User: The target is an NAD-dependent epimerase/dehydratase family protein from an unclassified Streptomyces.

Target sequence: MSTTRVMREGVSPVAAASVHYVTPGFLYGRPATTSMTGQWFAAAEAGHPVFYGDTEKRWSWVHVDDLAQAYVGILDNPAIVDGETFVIADEQRLRALDVPYAAVRAAGYTGEISLESAEAGGMMQMAADQDELVTSAKARRLLGLTPRRPSPTDAIDVHHRAWKAARPTG

Starting minibinder: GSRIFRFLEQFHANHFVAAIVETLREKYGLSSESARELAAELLEAIAKARPDDGSEEDQEFFRSILQ

Computed backbone of the complex, before any changes:
Amino acid sequence: MSTTRVMREGVSPVAAASVHYVTPGFLYGRPATTSMTGQWFAAAEAGHPVFYGDTEKRWSWVHVDDLAQAYVGILDNPAIVDGETFVIADEQRLRALDVPYAAVRAAGYTGEISLESAEAGGMMQMAADQDELVTSAKARRLLGLTPRRPSPTDAIDVHHRAWKAARPTG
Amino acid sequence: GSRIFRFLEQFHANHFVAAIVETLREKYGLSSESARELAAELLEAIAKARPDDGSEEDQEFFRSILQ
């Protein structure tokens, strides 16, 4: 832990160390190859997109840049955040199926998404086979969170281009 | 279940570091190297403050976000 750098910038990692955790909604955006949208872009290119579980389940989402805003906000608000747990999400109520549909179309896939049981997708898919809806009211109030990114479906072409540009080249 | 956000955090930790670094550079005017160091310190501090892995804690956490 570098106390010299923190003291120079007026930001205290001690206050950050008091935050119990910051938990995201389902993550999208930017070129991470393991993001939820990145996985569906990759599956579309492979020609085998699959959706697991209840087609009517709904999830809360968070753009990676909005999540980063919340993490950095902890540094600005050390006295307020001490001992707190935050949930960071844009509070959209999209069907979980709506996002892969948008993603595979943005990647140029025109076929059908295969529908499988949550059990076929493994433990994570079984654990997420329900509504996963959350609120970030606390983070908006205490961290000044101002979600700035559109939903994962509204800007899916932008996310696809970023994902494609960030992939390793051989 | 209550473990979904745990798994997401594990898979995403390195993938949003760049977004944190960029936000720090914009907000504090830091060099790339300084912003990376501060981002790493922030993430490590938050990780150390987490309780140990326990199913009761996962369930309580999960319930708190399913309001």
């Amino acid at each position: 832990m570098s106390t010299t750098r923190v003291m120079r910038e007026g930001v205290s990692p001690v206050a950050a160390a008091s935050v119990h955790y910051v938990t995201p909604g389902f993550l999208y955006g930017r070129p991470a190859t393991t993001s939820m949208t990145g996985q569906w872009f990759a599956a579309a290119e492979a020609g085998h997109p699959v959706f697991y579980g209840d087609t009517e389940k709904r999830w809360s989402w968070v753009h990676v840049d909005d999540l980063a805003q919340a993490y950095v906000g902890i540094l600005d608000n050390p006295a307020i955040v001490d001992g707190e747990t935050f949930v960071i999400a844009d509070e959209q109520r999209l069907r979980a199926l709506d996002v892969p549909y948008a993603a595979v179309r943005a990647a140029g896939y025109t076929g059908e998404i295969s529908l499988e049981s949550a059990e076929a997708g493994g433990m994570m898919q079984m654990a997420a086979d329900q509504d996963e809806l959350v609120t970030s009211a606390k983070a908006r109030r205490l961290l000044g969170l101002t979600p700035r990114r559109p939903s994962p479906t509204d800007a899916i072409d932008v996310h696809h281009r970023a994902w494609k540009a960030a992939r390793p080249t051989g | 279940g209550s473990r979904i956000f745990r798994f997401l955090e594990q898979f995403h930790a390195n993938h949003f570091v760049a977004a944190i670094v960029e936000t720090l550079r914009e907000k504090y005017g830091l060099s790339s190297e300084s912003a990376r160091e501060l981002a790493a310190e922030l993430l490590e501090a938050i990780a150390k403050a987490r309780p140990d892995d326990g199913s009761e804690e996962d369930q309580e956490f999960f319930r708190s976000i399913l309001q």

Expert: Every structure and binding outcome here is a prediction, with no measurement behind it.

User: Does L38F+E41L in the binder confer improved recognition of the target?

Expert: No, predicted recognition worsens greatly. In the binder's second helix, Leu38 rests on target Leu75, while Glu41 has no stable partner. With a bulkier ring at 38 and the charge gone from 41, the candidate cannot be placed reliably, so neither substitution can be singled out.

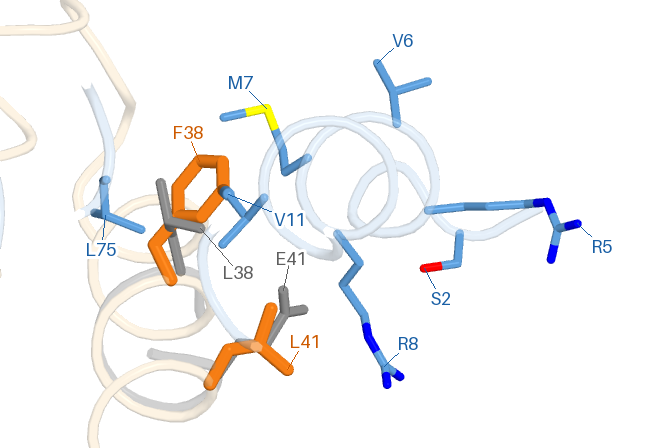
L38F+E41L near target Arg5, Arg8, Val11 and Leu75, with old side chains gray, new ones orange and target residues blue. The close-ups each come from a single predicted structure, whose polar contacts are dashed; the text counts only contacts that most of the models share.

User: Rank E41D+P51L against the incumbent, still the starting design: which binds more strongly?

Expert: Neither; their predicted binding looks equivalent. Binder Asp41 picks up target Pro13, while Leu51 gives up the proline's contact with target Tyr21. The binder shifts, making some contacts along its first helix and breaking others, and these changes may cancel out.

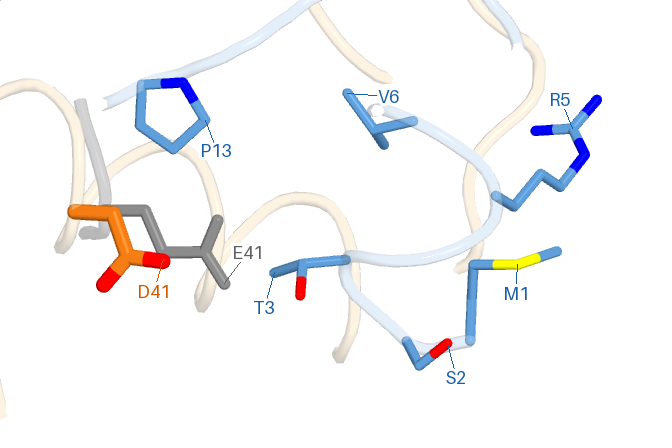
E41D, shown with target Arg5, Val6 and Pro13.

User: Would F5M+H12F tighten or loosen the grip on the target?

Expert: Neither, according to the prediction. Binder Phe5 lies against target Pro24 and Gly25; methionine keeps Gly25 and trades Pro24 for Glu132 and Val134. Binder Phe12 meets target Leu27 just as histidine does, so both replacements seem to supply comparable packing.

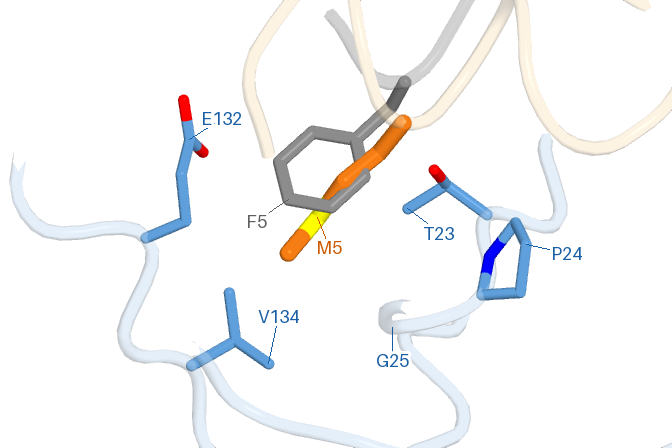
F5M among target Pro24, Gly25, Glu132 and Val134.

User: Relative to the incumbent, is F5V+H12N+F16Y a tighter or a looser binder?

Expert: Neither; modelled affinity roughly matches. The smaller binder Val5 retains target Pro24 but not Gly25, and binder Asn12 still reaches target Leu27. Binder Tyr16 keeps an aromatic ring against target Leu67 and Tyr71, exchanging Val64 for Leu27, which may be why it is tolerated.

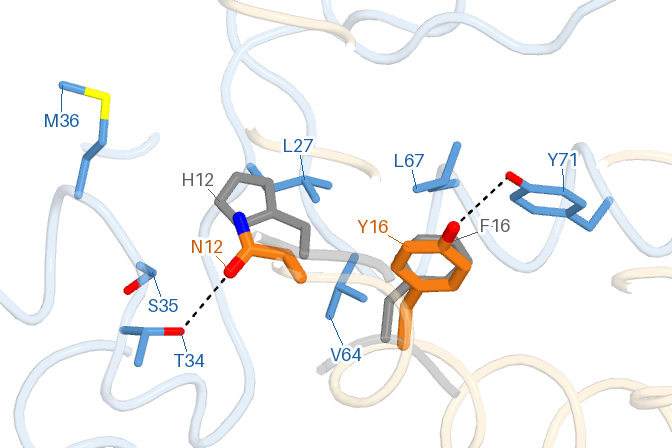
F16Y and H12N beside target Leu27, Val64, Leu67 and Tyr71.

User: Tell me whether A19N+A49F gains or loses affinity.

Expert: It loses a great deal of predicted affinity. Binder Ala19 sits against target Arg30 and Val64, and binder Ala49 grazes target Ala17, Val19 and His20. Larger side chains could crowd either spot, but there is no dependable bound structure to confirm that.

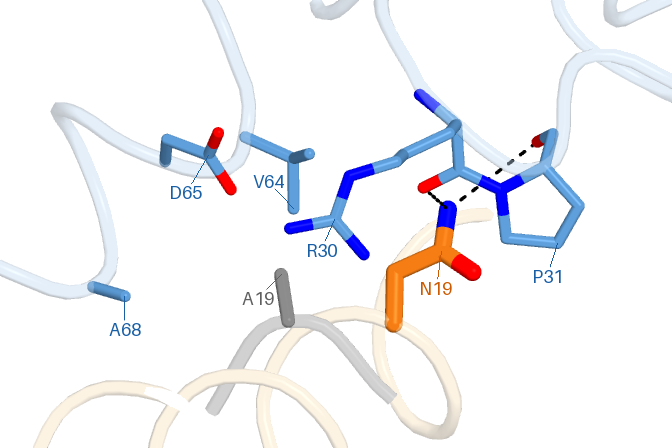
A19N with target Arg30, Val64 and Asp65.

User: Does F5Y+I20D improve recognition of the target?

Expert: No, computed recognition worsens, and the binder's placement becomes uncertain. In the incumbent, Ile20 lies against target Ala68 and Tyr71, where a charged aspartate would probably be costly to bury. The hydroxyl added to binder Phe5, near target Pro24 and Gly25, may also contribute.

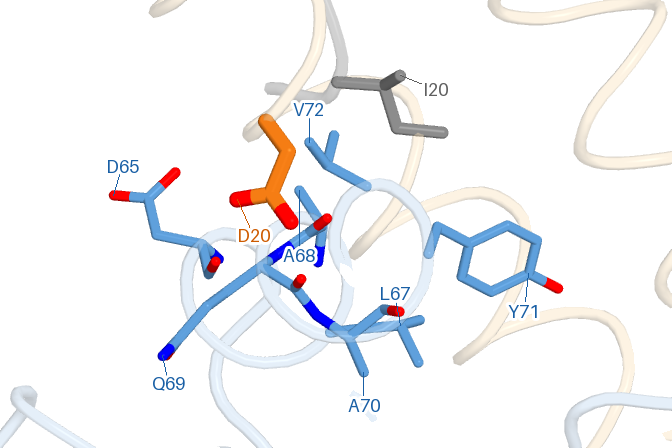
I20D laid onto the incumbent's pose, near target Ala68, Tyr71 and Val72.

User: Which binds more strongly, F7K+L30R+L43A or the incumbent?

Expert: The incumbent, by a wide predicted margin. Its Phe7, Leu30 and Leu43 touch target Met124, Glu9 and Tyr71, respectively. Making the first two charged and shortening the third plausibly strips away hydrophobic packing, though the candidate has no trustworthy pose to show which matters.

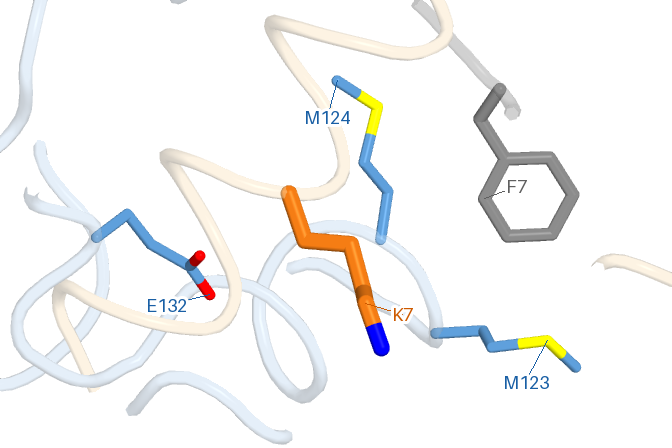
F7K superimposed on the incumbent's pose, with target Met123, Met124 and Glu132.

User: Would F16H+A45Y tighten or loosen the grip?

Expert: It is expected to loosen it. Binder Phe16 occupies a hydrophobic patch of target Val64, Leu67 and Tyr71, which may suit a smaller, more polar histidine poorly. Binder Ala45 faces target Ala16 and Ala17, where tyrosine may lack room. No clear binding position emerges to separate these explanations.

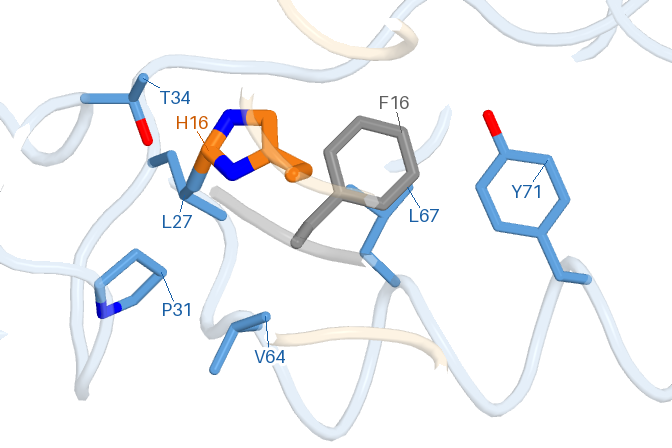
F16H alongside target Val64, Leu67 and Tyr71.

User: Compared with the incumbent, is F11L+A45L tighter or looser?

Expert: Neither; computed affinity is about level. Binder Phe11 only brushes target Thr34, so leucine has little to lose there. Binder Leu45 merely skims target Ala17, whereas alanine nestles against both Ala16 and Ala17, suggesting that this packing contributes little.

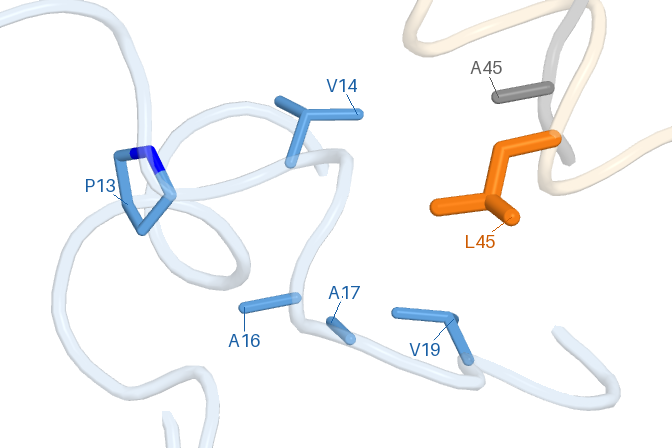
A45L near target Pro13, Ala16 and Ala17.

User: Tell me whether H15Q+I20L+T23E gains or loses affinity.

Expert: It gains predicted affinity and becomes the incumbent. Where binder Thr23 touches only target Val72, the longer Glu23 also lies along Ala68 and Gln69 and forms a salt bridge with target Arg148. Binder Gln15 gives up a hydrogen bond to target Thr34 but meets Arg30, and binder Leu20 keeps target Ala68 while losing Tyr71. Nearby, binder His12 gains a hydrogen bond to the backbone of target Gly29. The salt bridge is an appealing explanation, but the substitutions arrive together.

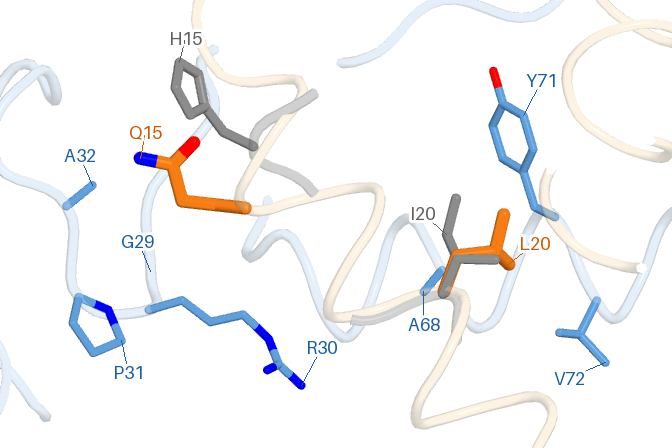
H15Q and I20L with target Arg30, Ala32, Ala68 and Tyr71.

User: Does A19E+E23L confer better recognition than this new incumbent has?

Expert: No, modelled recognition falls sharply. Binder Leu23 preserves the packing but loses the salt bridge to target Arg148. Binder Glu19 pairs with target Arg30, yet also approaches the negative Asp65, and binder His12 loses its bond to target Gly29. Repulsion and the lost polar contacts probably outweigh the new pairing.

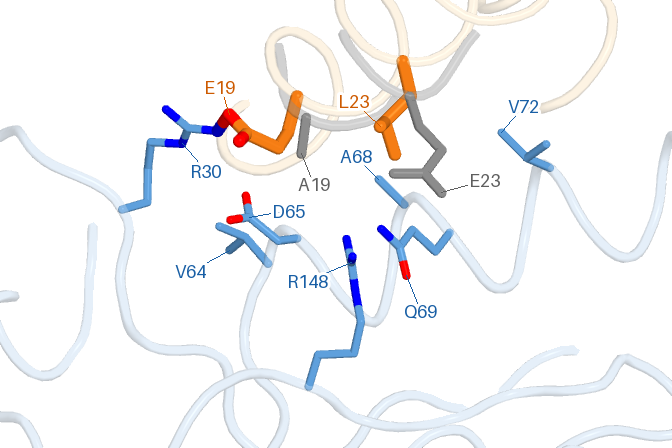
A19E+E23L among target Arg30, Asp65, Val72 and Arg148.

User: Rank N14E+L42F against the incumbent: which binds more strongly?

Expert: The candidate is predicted to be stronger, and it is carried forward. Binder Leu42 touches target Tyr71 and Leu75; phenylalanine keeps both and extends to Pro13, Ala16 and Ile74. Binder position 14 has no lasting contact before or after, so fuller occupation of this hydrophobic pocket is the likelier cause, though it is not isolated.

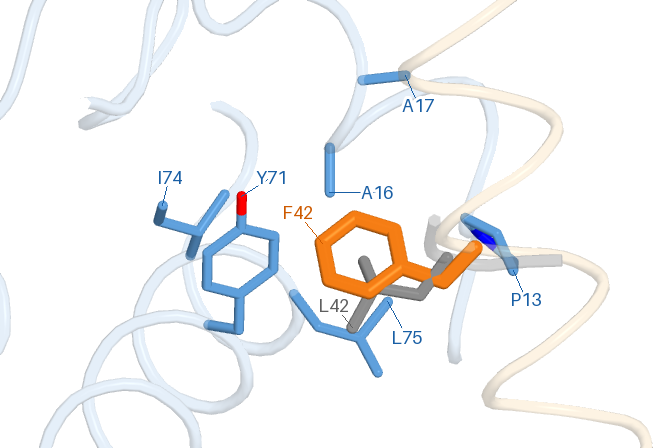
L42F surrounded by target Pro13, Ala16, Tyr71, Ile74 and Leu75.

User: Would F5L+L20F+A49V tighten or loosen the hold?

Expert: Loosen it, in the prediction. Binder Leu5 keeps target Gly25 and Phe26 but lacks the ring's reach to Glu132 and Val134. Binder Phe20 settles against target Tyr71 and Val72, which leucine only grazes, and binder Val49 keeps target Ala17. Since a valine at 5 is tolerated in an earlier candidate, the contacts give no clean explanation.

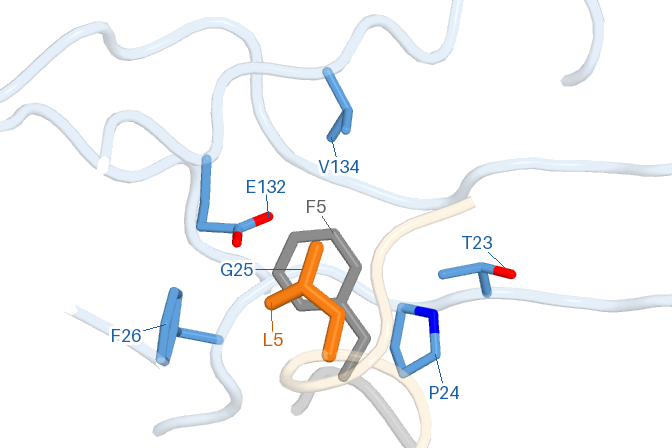
F5L beside target Gly25, Phe26, Glu132 and Val134.

User: Relative to the incumbent, is H12D+F42V a tighter or a looser binder?

Expert: Looser, as computed. Binder Val42 hardly reaches the pocket that phenylalanine fills. Binder Asp12 touches only target Ala32, abandoning histidine's contacts with Leu27, Tyr28, Ser35 and Val64, and the binder shifts. An underfilled pocket and a charge near nonpolar residues could both be responsible.

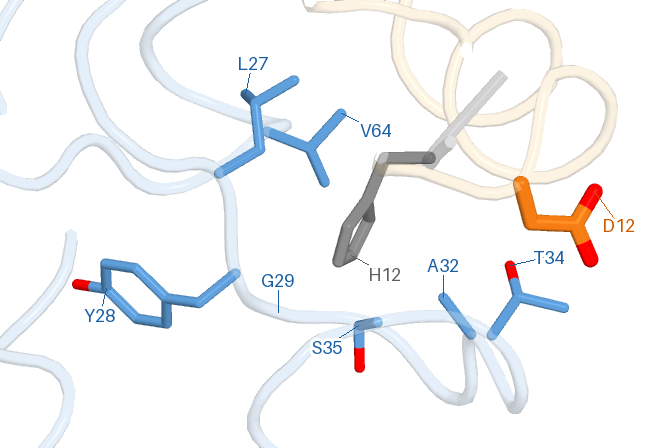
H12D with target Leu27, Tyr28, Ala32, Ser35 and Val64.

User: Tell me whether G1H+H12Q gains or loses affinity.

Expert: Neither; expected affinity is essentially unchanged. Binder Gln12 preserves histidine's packing and hydrogen-bonds to the backbone of target Tyr28 and Gly29. Binder His1 touches target Thr23 but forfeits glycine's backbone bond to target Glu132. The exchange seems even, and the incumbent stays.

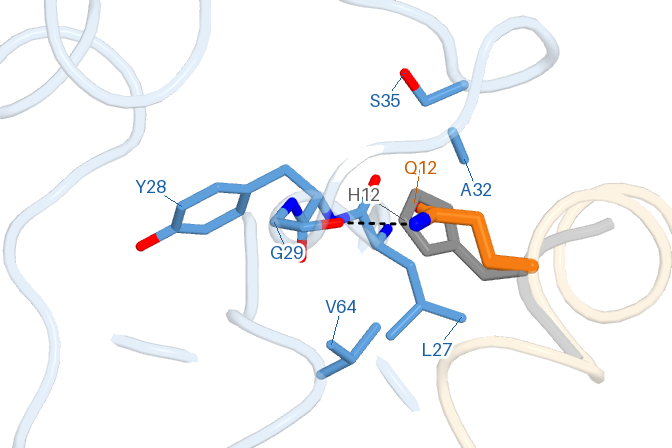
H12Q next to target Leu27, Tyr28 and Gly29.

User: Does L8F+E9N confer improved recognition?

Expert: Yes, predicted recognition improves, making this the incumbent. Binder Phe8 keeps leucine's contacts with target Phe26 and Met124 and adds Met36. Binder Glu9 scarcely engages the target, whereas Asn9 hydrogen-bonds to the backbone of target Gly25 and Leu27. An amide can both donate and accept hydrogen bonds, which probably suits exposed backbone better than a carboxylate. Either substitution, or both, may drive the gain.

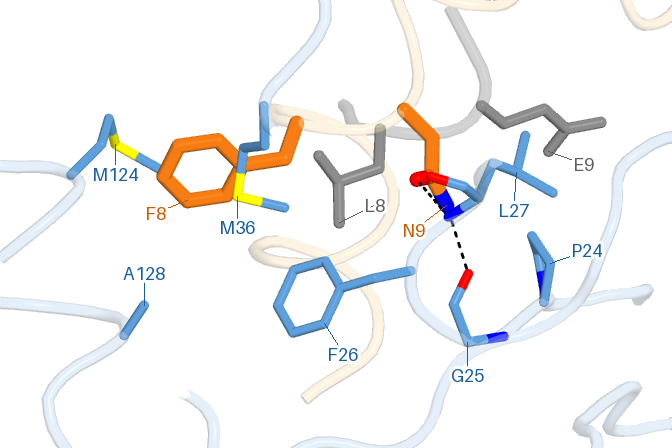
L8F+E9N with target Gly25, Phe26, Leu27, Met36 and Met124.

User: Rank F16A+K27R against the incumbent: which is stronger?

Expert: The incumbent is predicted to bind far more strongly. Binder Arg27 retains lysine's contact with target Val72 and its salt bridge to Asp76. Binder Ala16, however, loses the ring's packing against target Leu67, Ala68 and Tyr71. The binder moves, and its Asn9 loses the bond to target Leu27. The missing ring is the likelier cause.

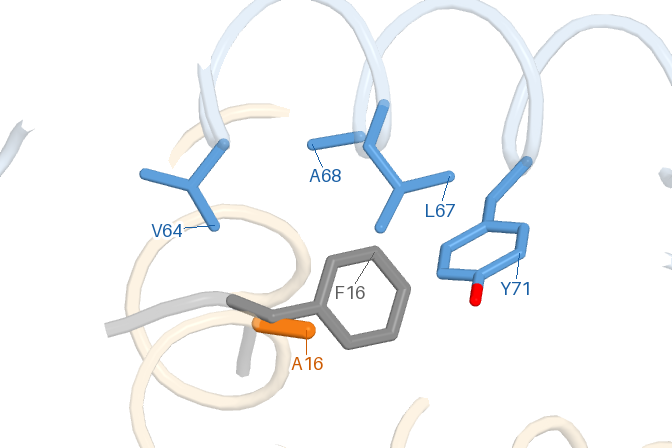
F16A facing target Val64, Leu67, Ala68 and Tyr71.

User: Which design is best overall, and what does this target want from a binder?

Expert: The best carries L8F+E9N+N14E+H15Q+I20L+T23E+L42F. It is predicted to bind far better than the start, with a confidently modelled interface.

Its sequence: GSRIFRFFNQFHAEQFVAALVEELREKYGLSSESARELAAEFLEAIAKARPDDGSEEDQEFFRSILQ

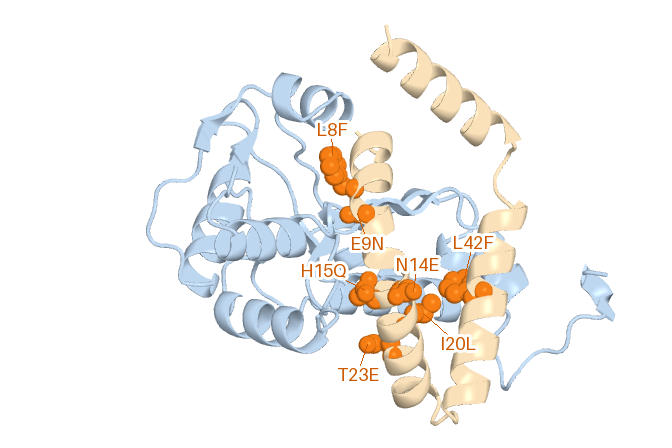
The final complex, with the target pale blue, the binder pale orange and side chains that differ from the start as orange spheres.

The predictions favor aromatic anchors on the binder: Phe8 against target Phe26, Met36 and Met124; Phe16, or perhaps tyrosine, against target Leu67 and Tyr71; and Phe42 in the pocket around target Pro13, Ile74 and Leu75. They also favor matched polar groups, with binder Asn9 bonding to the target's backbone and binder Glu23 paired with target Arg148. Binder Glu22 and Lys27 keep salt bridges to target Arg30 and Asp76. Binder position 12 accepts varied uncharged side chains, while 19 seems best kept small.

The predictions disfavor candidates that shrink binder positions 16 or 42, enlarge 19, put aspartate at 12 or 20, or strip the hydrophobic side chains from 7, 30 and 43 together. Every candidate combines substitutions, so these preferences for individual positions remain inferences.